# Reading a minibinder's interface with ketosteroid isomerase

Target, ketosteroid isomerase: MTREEMDELFERHCAAEAANDVDAIMDTLAEDVEHDAVGDPQGTLRDPAAIAQRYRDLFDAISEDKMETVHRYYGEDFFVDESHWYGRATGTFLGIPGGNRPIDFRILHVCEIRDDKISRENVWLDTAAIMQQLTAPA

Starting minibinder: MKYEDLTPQDIETLKGTLKNYIRTYELIKDYKEAKEAINEFKKGSGHMKYFEFITSLIKQGKVKLN

The two are predicted to dock like this:
Amino acid sequence: MTREEMDELFERHCAAEAANDVDAIMDTLAEDVEHDAVGDPQGTLRDPAAIAQRYRDLFDAISEDKMETVHRYYGEDFFVDESHWYGRATGTFLGIPGGNRPIDFRILHVCEIRDDKISRENVWLDTAAIMQQLTAPA
Amino acid sequence: MKYEDLTPQDIETLKGTLKNYIRTYELIKDYKEAKEAINEFKKGSGHMKYFEFITSLIKQGKVKLN
Repeated sequence: MTREEMDELFERHCAAEAANDVDAIMDTLAEDVEHDAVGDPQGTLRDPAAIAQRYRDLFDAISEDKMETVHRYYGEDFFVDESHWYGRATGTFLGIPGGNRPIDFRILHVCEIRDDKISRENVWLDTAAIMQQLTAPA
Repeated sequence: MKYEDLTPQDIETLKGTLKNYIRTYELIKDYKEAKEAINEFKKGSGHMKYFEFITSLIKQGKVKLN
């Protein structure tokens, strides 16, 4: 996959996330995808129904205004995307009531590619920044 | 977080998280800029402290990765 093709795949994936469109998200993932949210108690998910539920739980917790790519780094069959996410904590996020507060944080995606699909999505949240914002006085 | 307060599920989560760190570093090891980006992200995000906690438990013989 070329760098441009990886960009188009990831942009389609992110656009689906911004629209809370779980079916469109799943269309960018390989059937045997490994879905890693680093630090998540459920660990790596491989069951499509469980992965879809992880996204629905995420959309119950936060609402995206925008996500901006800061840098993207490319390997032969993977990329690393550094982004900054902006939105609101509309539900309970990381075990903390969000209070409909605006939040922003760094997010990092390590995505492995196979057969023009994401075969592993490894996501790193800036949990320290999120928790600091959610526990700060209003 | 204390080892004594961890459930068996908490221990499996710690092991899985460490395996995730290792797998990502093996993927990117020859890509200098990607490696620097992840190392910089890990600082101040909470992931560095979490990594240090997990590795200390392994060093103490309280958790085995395999």

All structures, and all verdicts on whether binding strengthens, weakens or holds, are computed rather than measured.

## The second helix and the loop after it

Problem: Binder Ala37 rests against target Tyr73 and Glu82. Does A37S make the design a weaker binder?

Solution: Yes, it is predicted to be weaker. Serine keeps the Tyr73 contact and hydrogen-bonds to Glu82, but that bond may not repay the cost of stripping water from a hydroxyl. The starting design remains the running best.

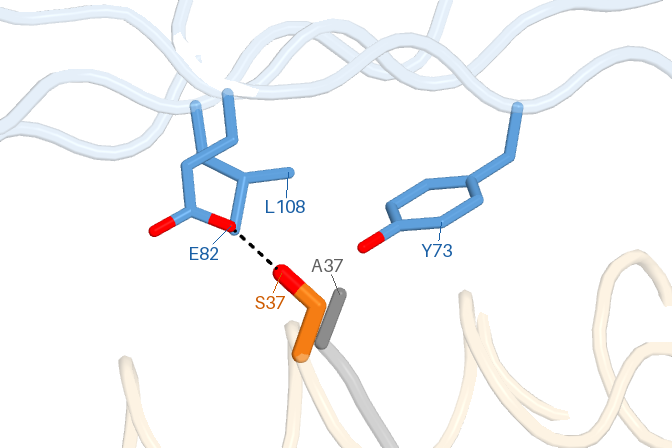
A37S beside target Tyr73, Glu82 and Leu108, with the old side chain gray, the new one orange and target residues blue. In every panel, a dashed line is a polar contact in that particular model; the text goes by what most predictions agree on, which may be fewer bonds.

Problem: Binder Gly46, in the loop, grazes target Ala128. Does G46S impair binding?

Solution: Yes, predicted binding is impaired. Serine only brushes target Thr127, while binder Gln9, Ala37 and Ser45 lose contacts. The loop may need a backbone shape that glycine adopts most easily.

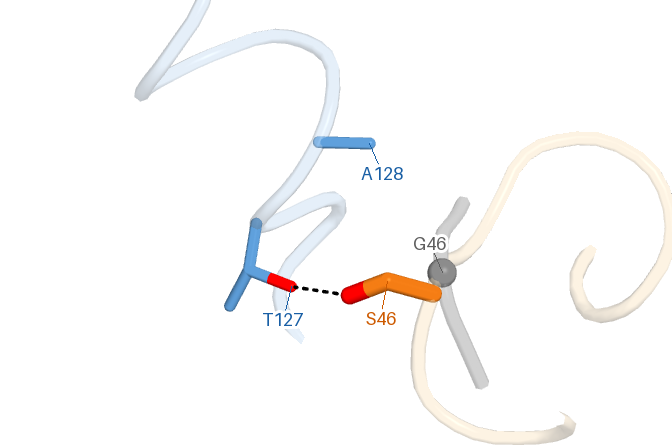
G46S near target Thr127 and Ala128.

## The first helix and the ends of the second

Problem: Binder Thr24 touches target Val110 and Trp124 and hydrogen-bonds to Arg120 and Asn122. Which way does T24Y shift affinity?

Solution: Downward; predicted affinity drops sharply. The variant has no reliable modelled placement, so its contacts are unknown. A tyrosine ring is probably too large for this site.

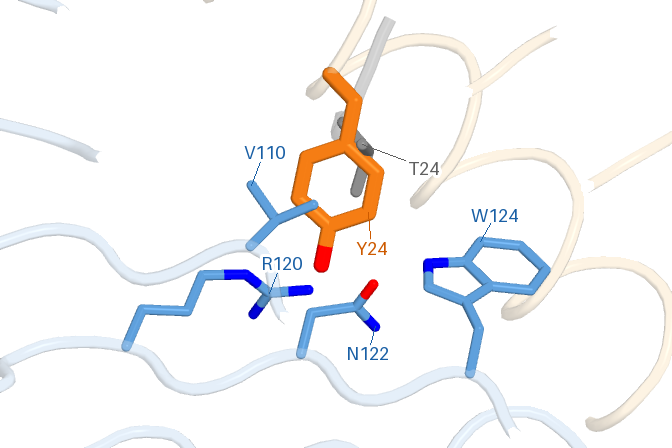
T24Y with target Val110, Arg120, Asn122 and Trp124.

Problem: Binder Tyr31, in the loop before the second helix, lies against target Gly75 and Phe78. Does Y31S give a weaker binder?

Solution: Yes, weaker binding is expected. Serine makes no lasting contact, which suggests that covering this patch takes a large side chain.

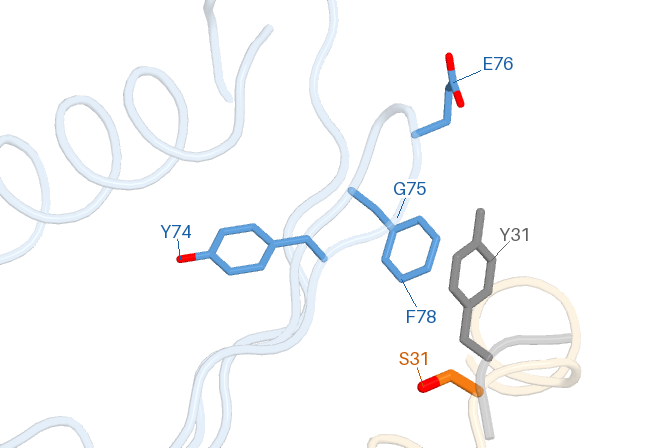
Y31S beside target Gly75, Glu76 and Phe78.

Problem: Binder Ser45 touches target Asp126, and its backbone hydrogen-bonds to target Thr127 and Ala128. Does S45D impair binding?

Solution: Yes, computed binding suffers. Aspartate holds none of these contacts, and binder Gln9 and Thr13 lose their bonds to the backbone of target Pro41. Repulsion from Asp126 plausibly displaces the helix end.

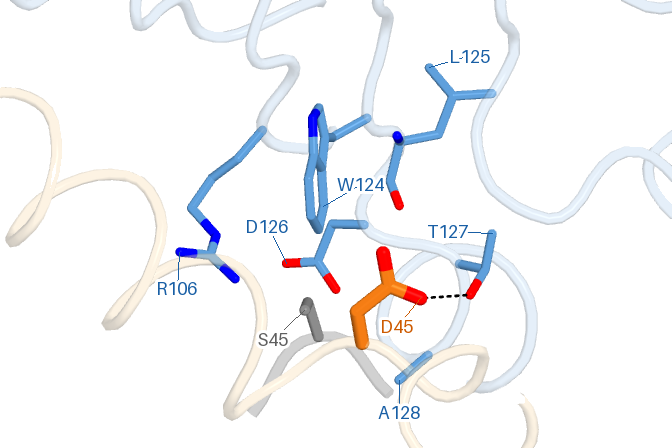
S45D with target Asp126, Thr127 and Ala128.

Problem: Binder Asn20, on the first helix, leans on target Asp36. Predict the direction in which N20S shifts affinity.

Solution: Upward; predicted affinity rises greatly. Serine hydrogen-bonds to target Asp36 and Asn122, although binder Thr13 loses its bond to target Pro41. The shorter side chain seems to put its polar group where these strand residues can use it. This variant becomes the running best.

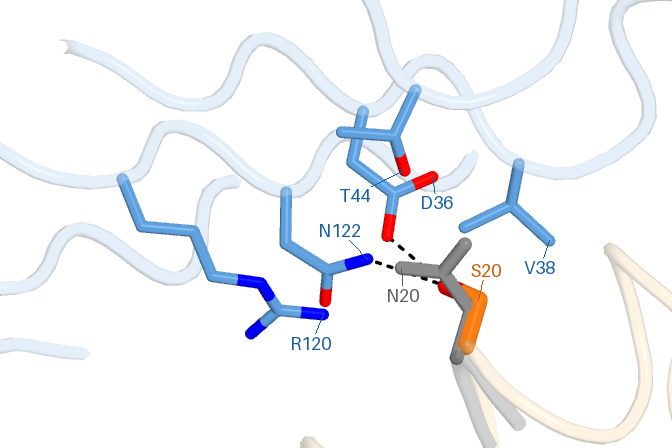
N20S among target Asp36, Arg120 and Asn122.

## Across the target's sheet

Problem: Binder Ser20 bonds to target Asp36 and Asn122, binder Arg23 forms salt bridges with target Glu34 and Glu112, and binder Tyr31 covers target Gly75 and Phe78. Do S20I, R23H and Y31H together weaken the binder?

Solution: Yes, it is predicted to be much weaker. Ile20 touches Asp36 without hydrogen bonding, His23 trades the salt bridges for a hydrogen bond to Glu112, and His31 reaches only Phe78. Lost polar pairing is a likely cause, but no single replacement can be blamed.

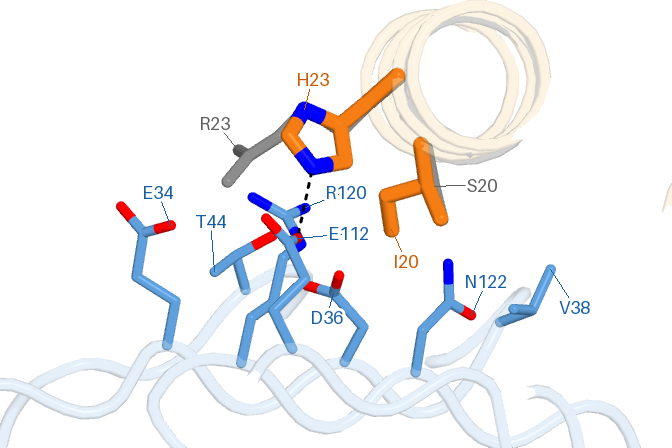
S20I and R23H with target Glu34, Asp36, Glu112 and Asn122.

Problem: Binder Arg23 pairs with the target glutamates. Binder Phe41 nestles among target Arg106 to Leu108 and Trp124 to Asp126, while binder Gly44 skims target Arg106, Asp126 and Ala128. Do R23Y, F41V and G44Q impair binding?

Solution: Yes, predicted binding is severely impaired, and no trustworthy bound arrangement emerges. Removing both a charge and a well-seated ring could explain this, though the effects cannot be separated.

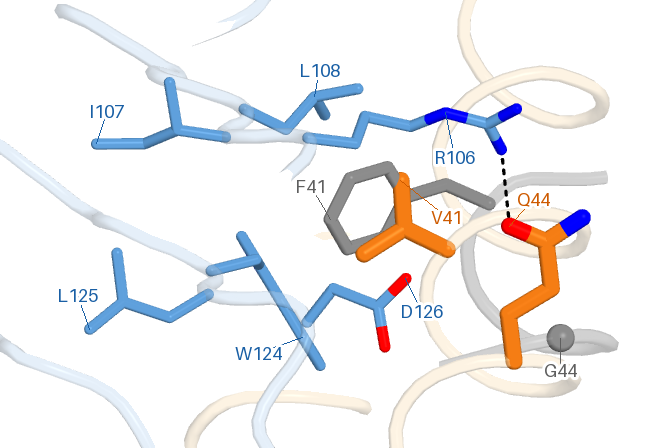
F41V and G44Q with target Arg106, Leu108, Trp124 and Asp126.

Problem: Binder Phe51, on the third helix, has no consistent target contact. Which way does F51I move affinity?

Solution: Neither way; predicted affinity is about unchanged. Isoleucine reaches target Trp124. Binder Thr17 gains contacts with target Val38 and Trp124 as binder Tyr21 loses them, so the changes may cancel. The running best keeps Phe51.

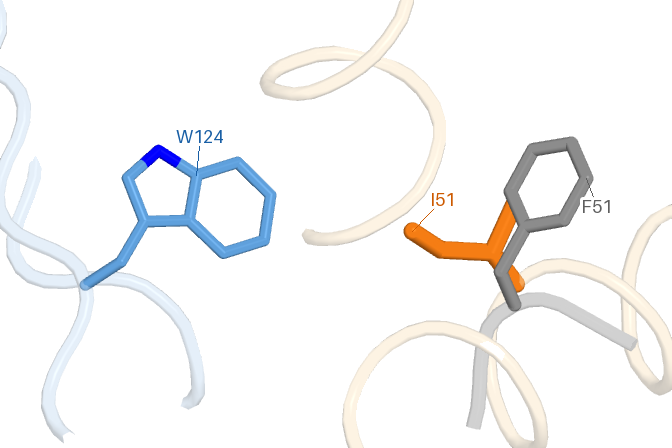
F51I beside target Trp124.

Problem: Binder Leu27 sits against target Phe78 and Glu112. Does L27K make a weaker binder?

Solution: No, modelled binding is about the same. Lysine keeps those contacts, probably through its hydrocarbon stem, and adds a salt bridge to target Asp77. Bridges exposed to water often contribute little, which may apply here. The replacement is not kept.

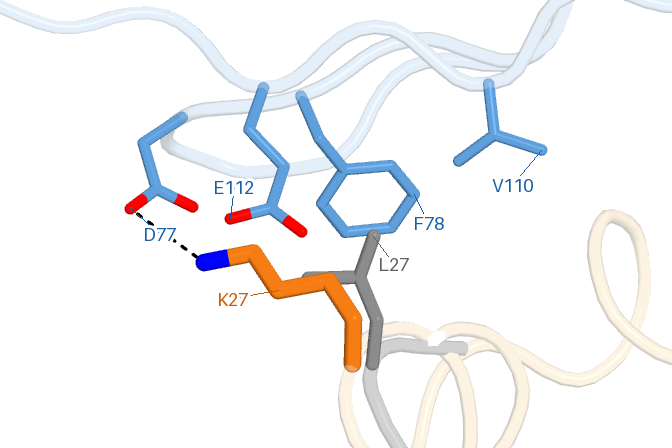
L27K with target Asp77, Phe78 and Glu112.

## Around target Trp124 and the following loop

Problem: Binder Gly46 lies just within reach of target Ala128. Does G46I impair binding?

Solution: Yes, predicted binding is heavily impaired. Isoleucine merely brushes target Thr127, Ala128 and Met131, while binder Tyr21, Thr24 and Ala34 lose contacts. As with serine, adding a side chain seems to disturb the loop for little return.

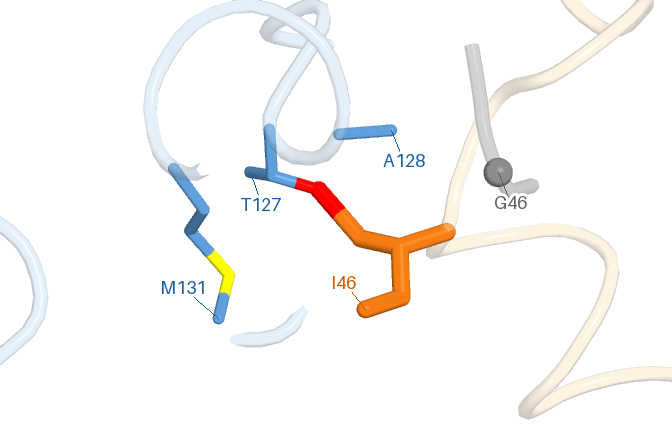
G46I near target Thr127, Ala128 and Met131.

Problem: Binder His47 touches target Val38 and Trp124 and hydrogen-bonds to the backbone of target Leu125. Predict how H47N shifts affinity.

Solution: Downward; a large drop is expected. Asparagine only grazes target Val38 and Gly39, and a new salt bridge from binder Glu40 to target Arg106 does not compensate. Histidine's ring apparently combines packing and hydrogen bonding in a way the smaller amide cannot.

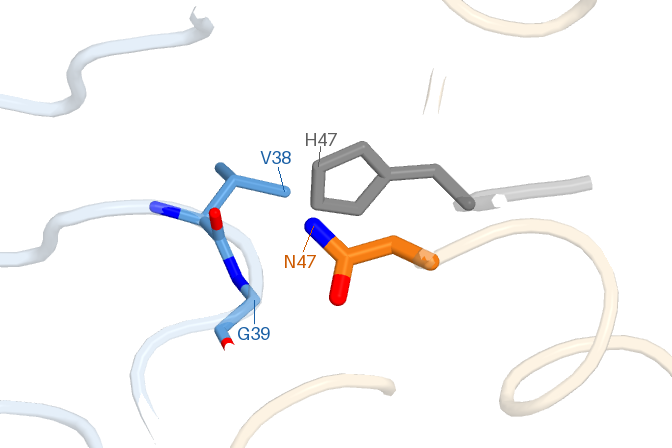
H47N near target Val38 and Gly39, with the old binder laid onto the new pose.

Problem: Binder Phe41 fills the site between target Arg106 to Leu108 and Trp124 to Asp126. Does F41Y weaken the binder?

Solution: Yes, it is predicted to be far weaker. Tyrosine keeps the packing and adds hydrogen bonds to the target backbone, yet binder Thr24 and Ile38 lose touch with target Trp124. Accommodating the hydroxyl may push the helices out of position, so extra bonds need not help.

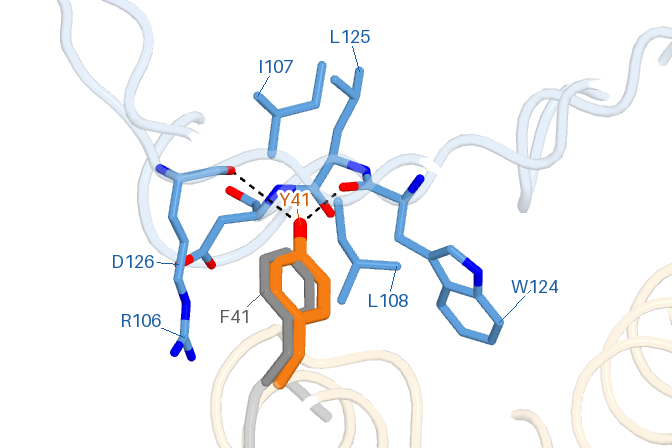
F41Y among target Arg106, Leu108, Trp124, Leu125 and Asp126.

## The hydrophobic patch and its rim

Problem: Binder Leu27 touches target Phe78 and Glu112, binder Ile38 touches target Val80, Leu108 and Trp124, and binder Phe51 has no stable target partner. Do L27I, I38V and F51I impair binding?

Solution: No, they improve predicted binding, and all three enter the running best. In the binder, Ile27 keeps its position's contacts, Val38 gives up Trp124, and Ile51 picks it up. Binder Gln9, Thr13 and Thr17 gain contacts along the target loop from Val38 to Pro41, while binder Tyr21 loses its own. The helices may settle better as a whole, but no replacement earns the credit alone.

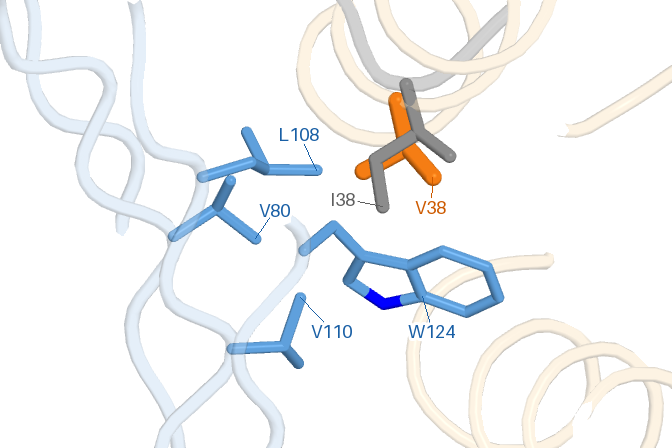
I38V with target Val80, Leu108, Val110 and Trp124.

Problem: Binder Ile27 now meets target Phe78 and Glu112. In which direction does the reversal I27L shift affinity?

Solution: In neither; computed affinity stays about level. Leucine makes the same contacts, suggesting that the preceding gain owes more to I38V, F51I or their pairing. The running best retains Ile27.

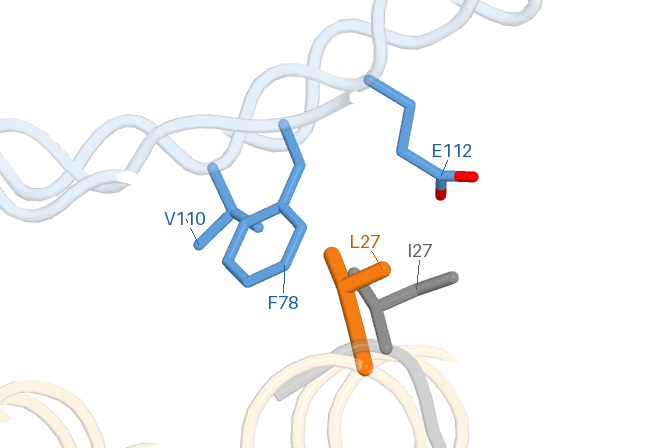
I27L beside target Phe78, Val110 and Glu112.

Problem: Binder Arg23 bridges to target Glu34 and Glu112 while lying against the similarly charged target Arg120. Does R23Y alone give a weaker binder?

Solution: Yes, the prediction is weaker binding. Tyrosine touches Arg120 and hydrogen-bonds to Glu112, but the salt bridges disappear. Attraction to the glutamates seems to outweigh repulsion from Arg120.

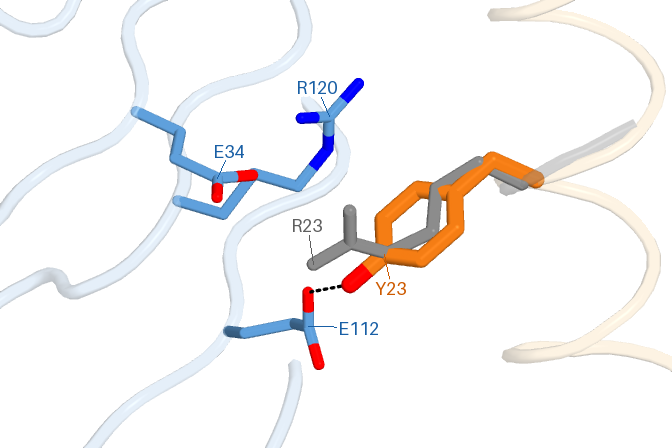
R23Y with target Glu34, Glu112 and Arg120.

Problem: Binder Gln9 touches target Pro41 and hydrogen-bonds to its backbone. Does Q9V impair binding?

Solution: No; predicted binding is left essentially intact. Valine hardly reaches Pro41, so this peripheral bond probably contributes little. The running best keeps Gln9.

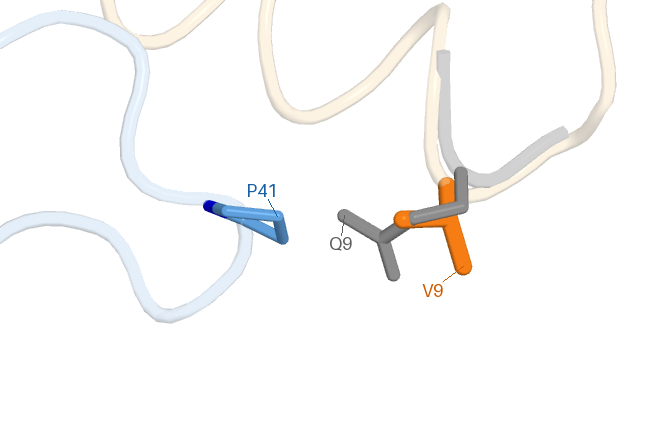
Q9V near target Pro41.

Problem: Binder Lys42, on the second helix, lies against target Trp124. Predict the direction in which K42V shifts affinity.

Solution: Upward; predicted affinity rises. Valine keeps the contact, binder Tyr21 returns to Trp124, and binder His47 gains a hydrogen bond to target Thr127. A compact nonpolar side chain probably suits the tryptophan's surroundings better than a long charged one. This variant becomes the running best.

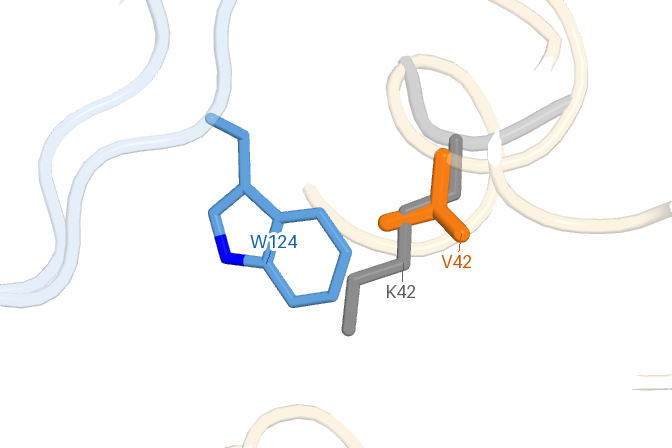
K42V beside target Trp124.

## The whole interface

The best design overall carries N20S, L27I, I38V, K42V and F51I. It is predicted to bind far better than the start, with a confidently modelled interface.

Its sequence: MKYEDLTPQDIETLKGTLKSYIRTYEIIKDYKEAKEAVNEFVKGSGHMKYIEFITSLIKQGKVKLN

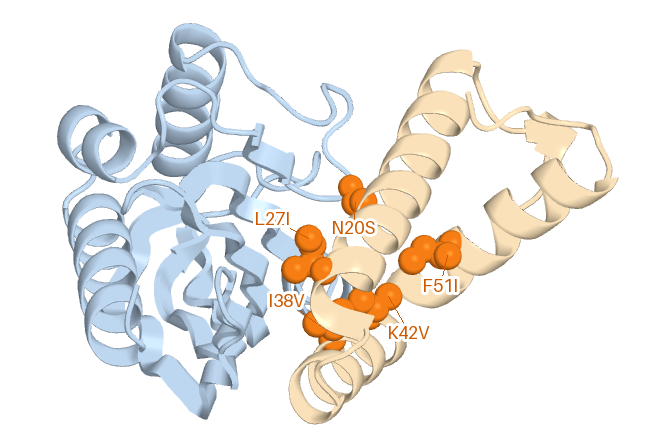
The final complex, with the target pale blue, the binder pale orange and side chains that differ from the start as orange spheres.

The predictions favor a binder that covers the target's nonpolar strand surface closely. Binder Phe41 belongs between target Leu108 and Trp124, supported by compact nonpolar side chains at binder position 42 and, as tested together, 38 and 51. Binder His47 supplies a ring that also hydrogen-bonds, and binder Tyr31 covers target Phe78.

On the polar side, they favor small hydroxyl residues at binder positions 20 and 24, facing target Asp36, Arg120 and Asn122, with Arg23 on the binder pairing with target Glu34 and Glu112. Binder Ala37, Ser45 and Gly46 are best left as they are, whereas positions 9 and 27 tolerate the alternatives tried.

The predictions disfavor bulk at binder position 24, shrinking 31 or 47, a side chain at 46, an acid at 45, loss of charge at 23, and an added hydroxyl at 37 or 41, even when it forms new hydrogen bonds.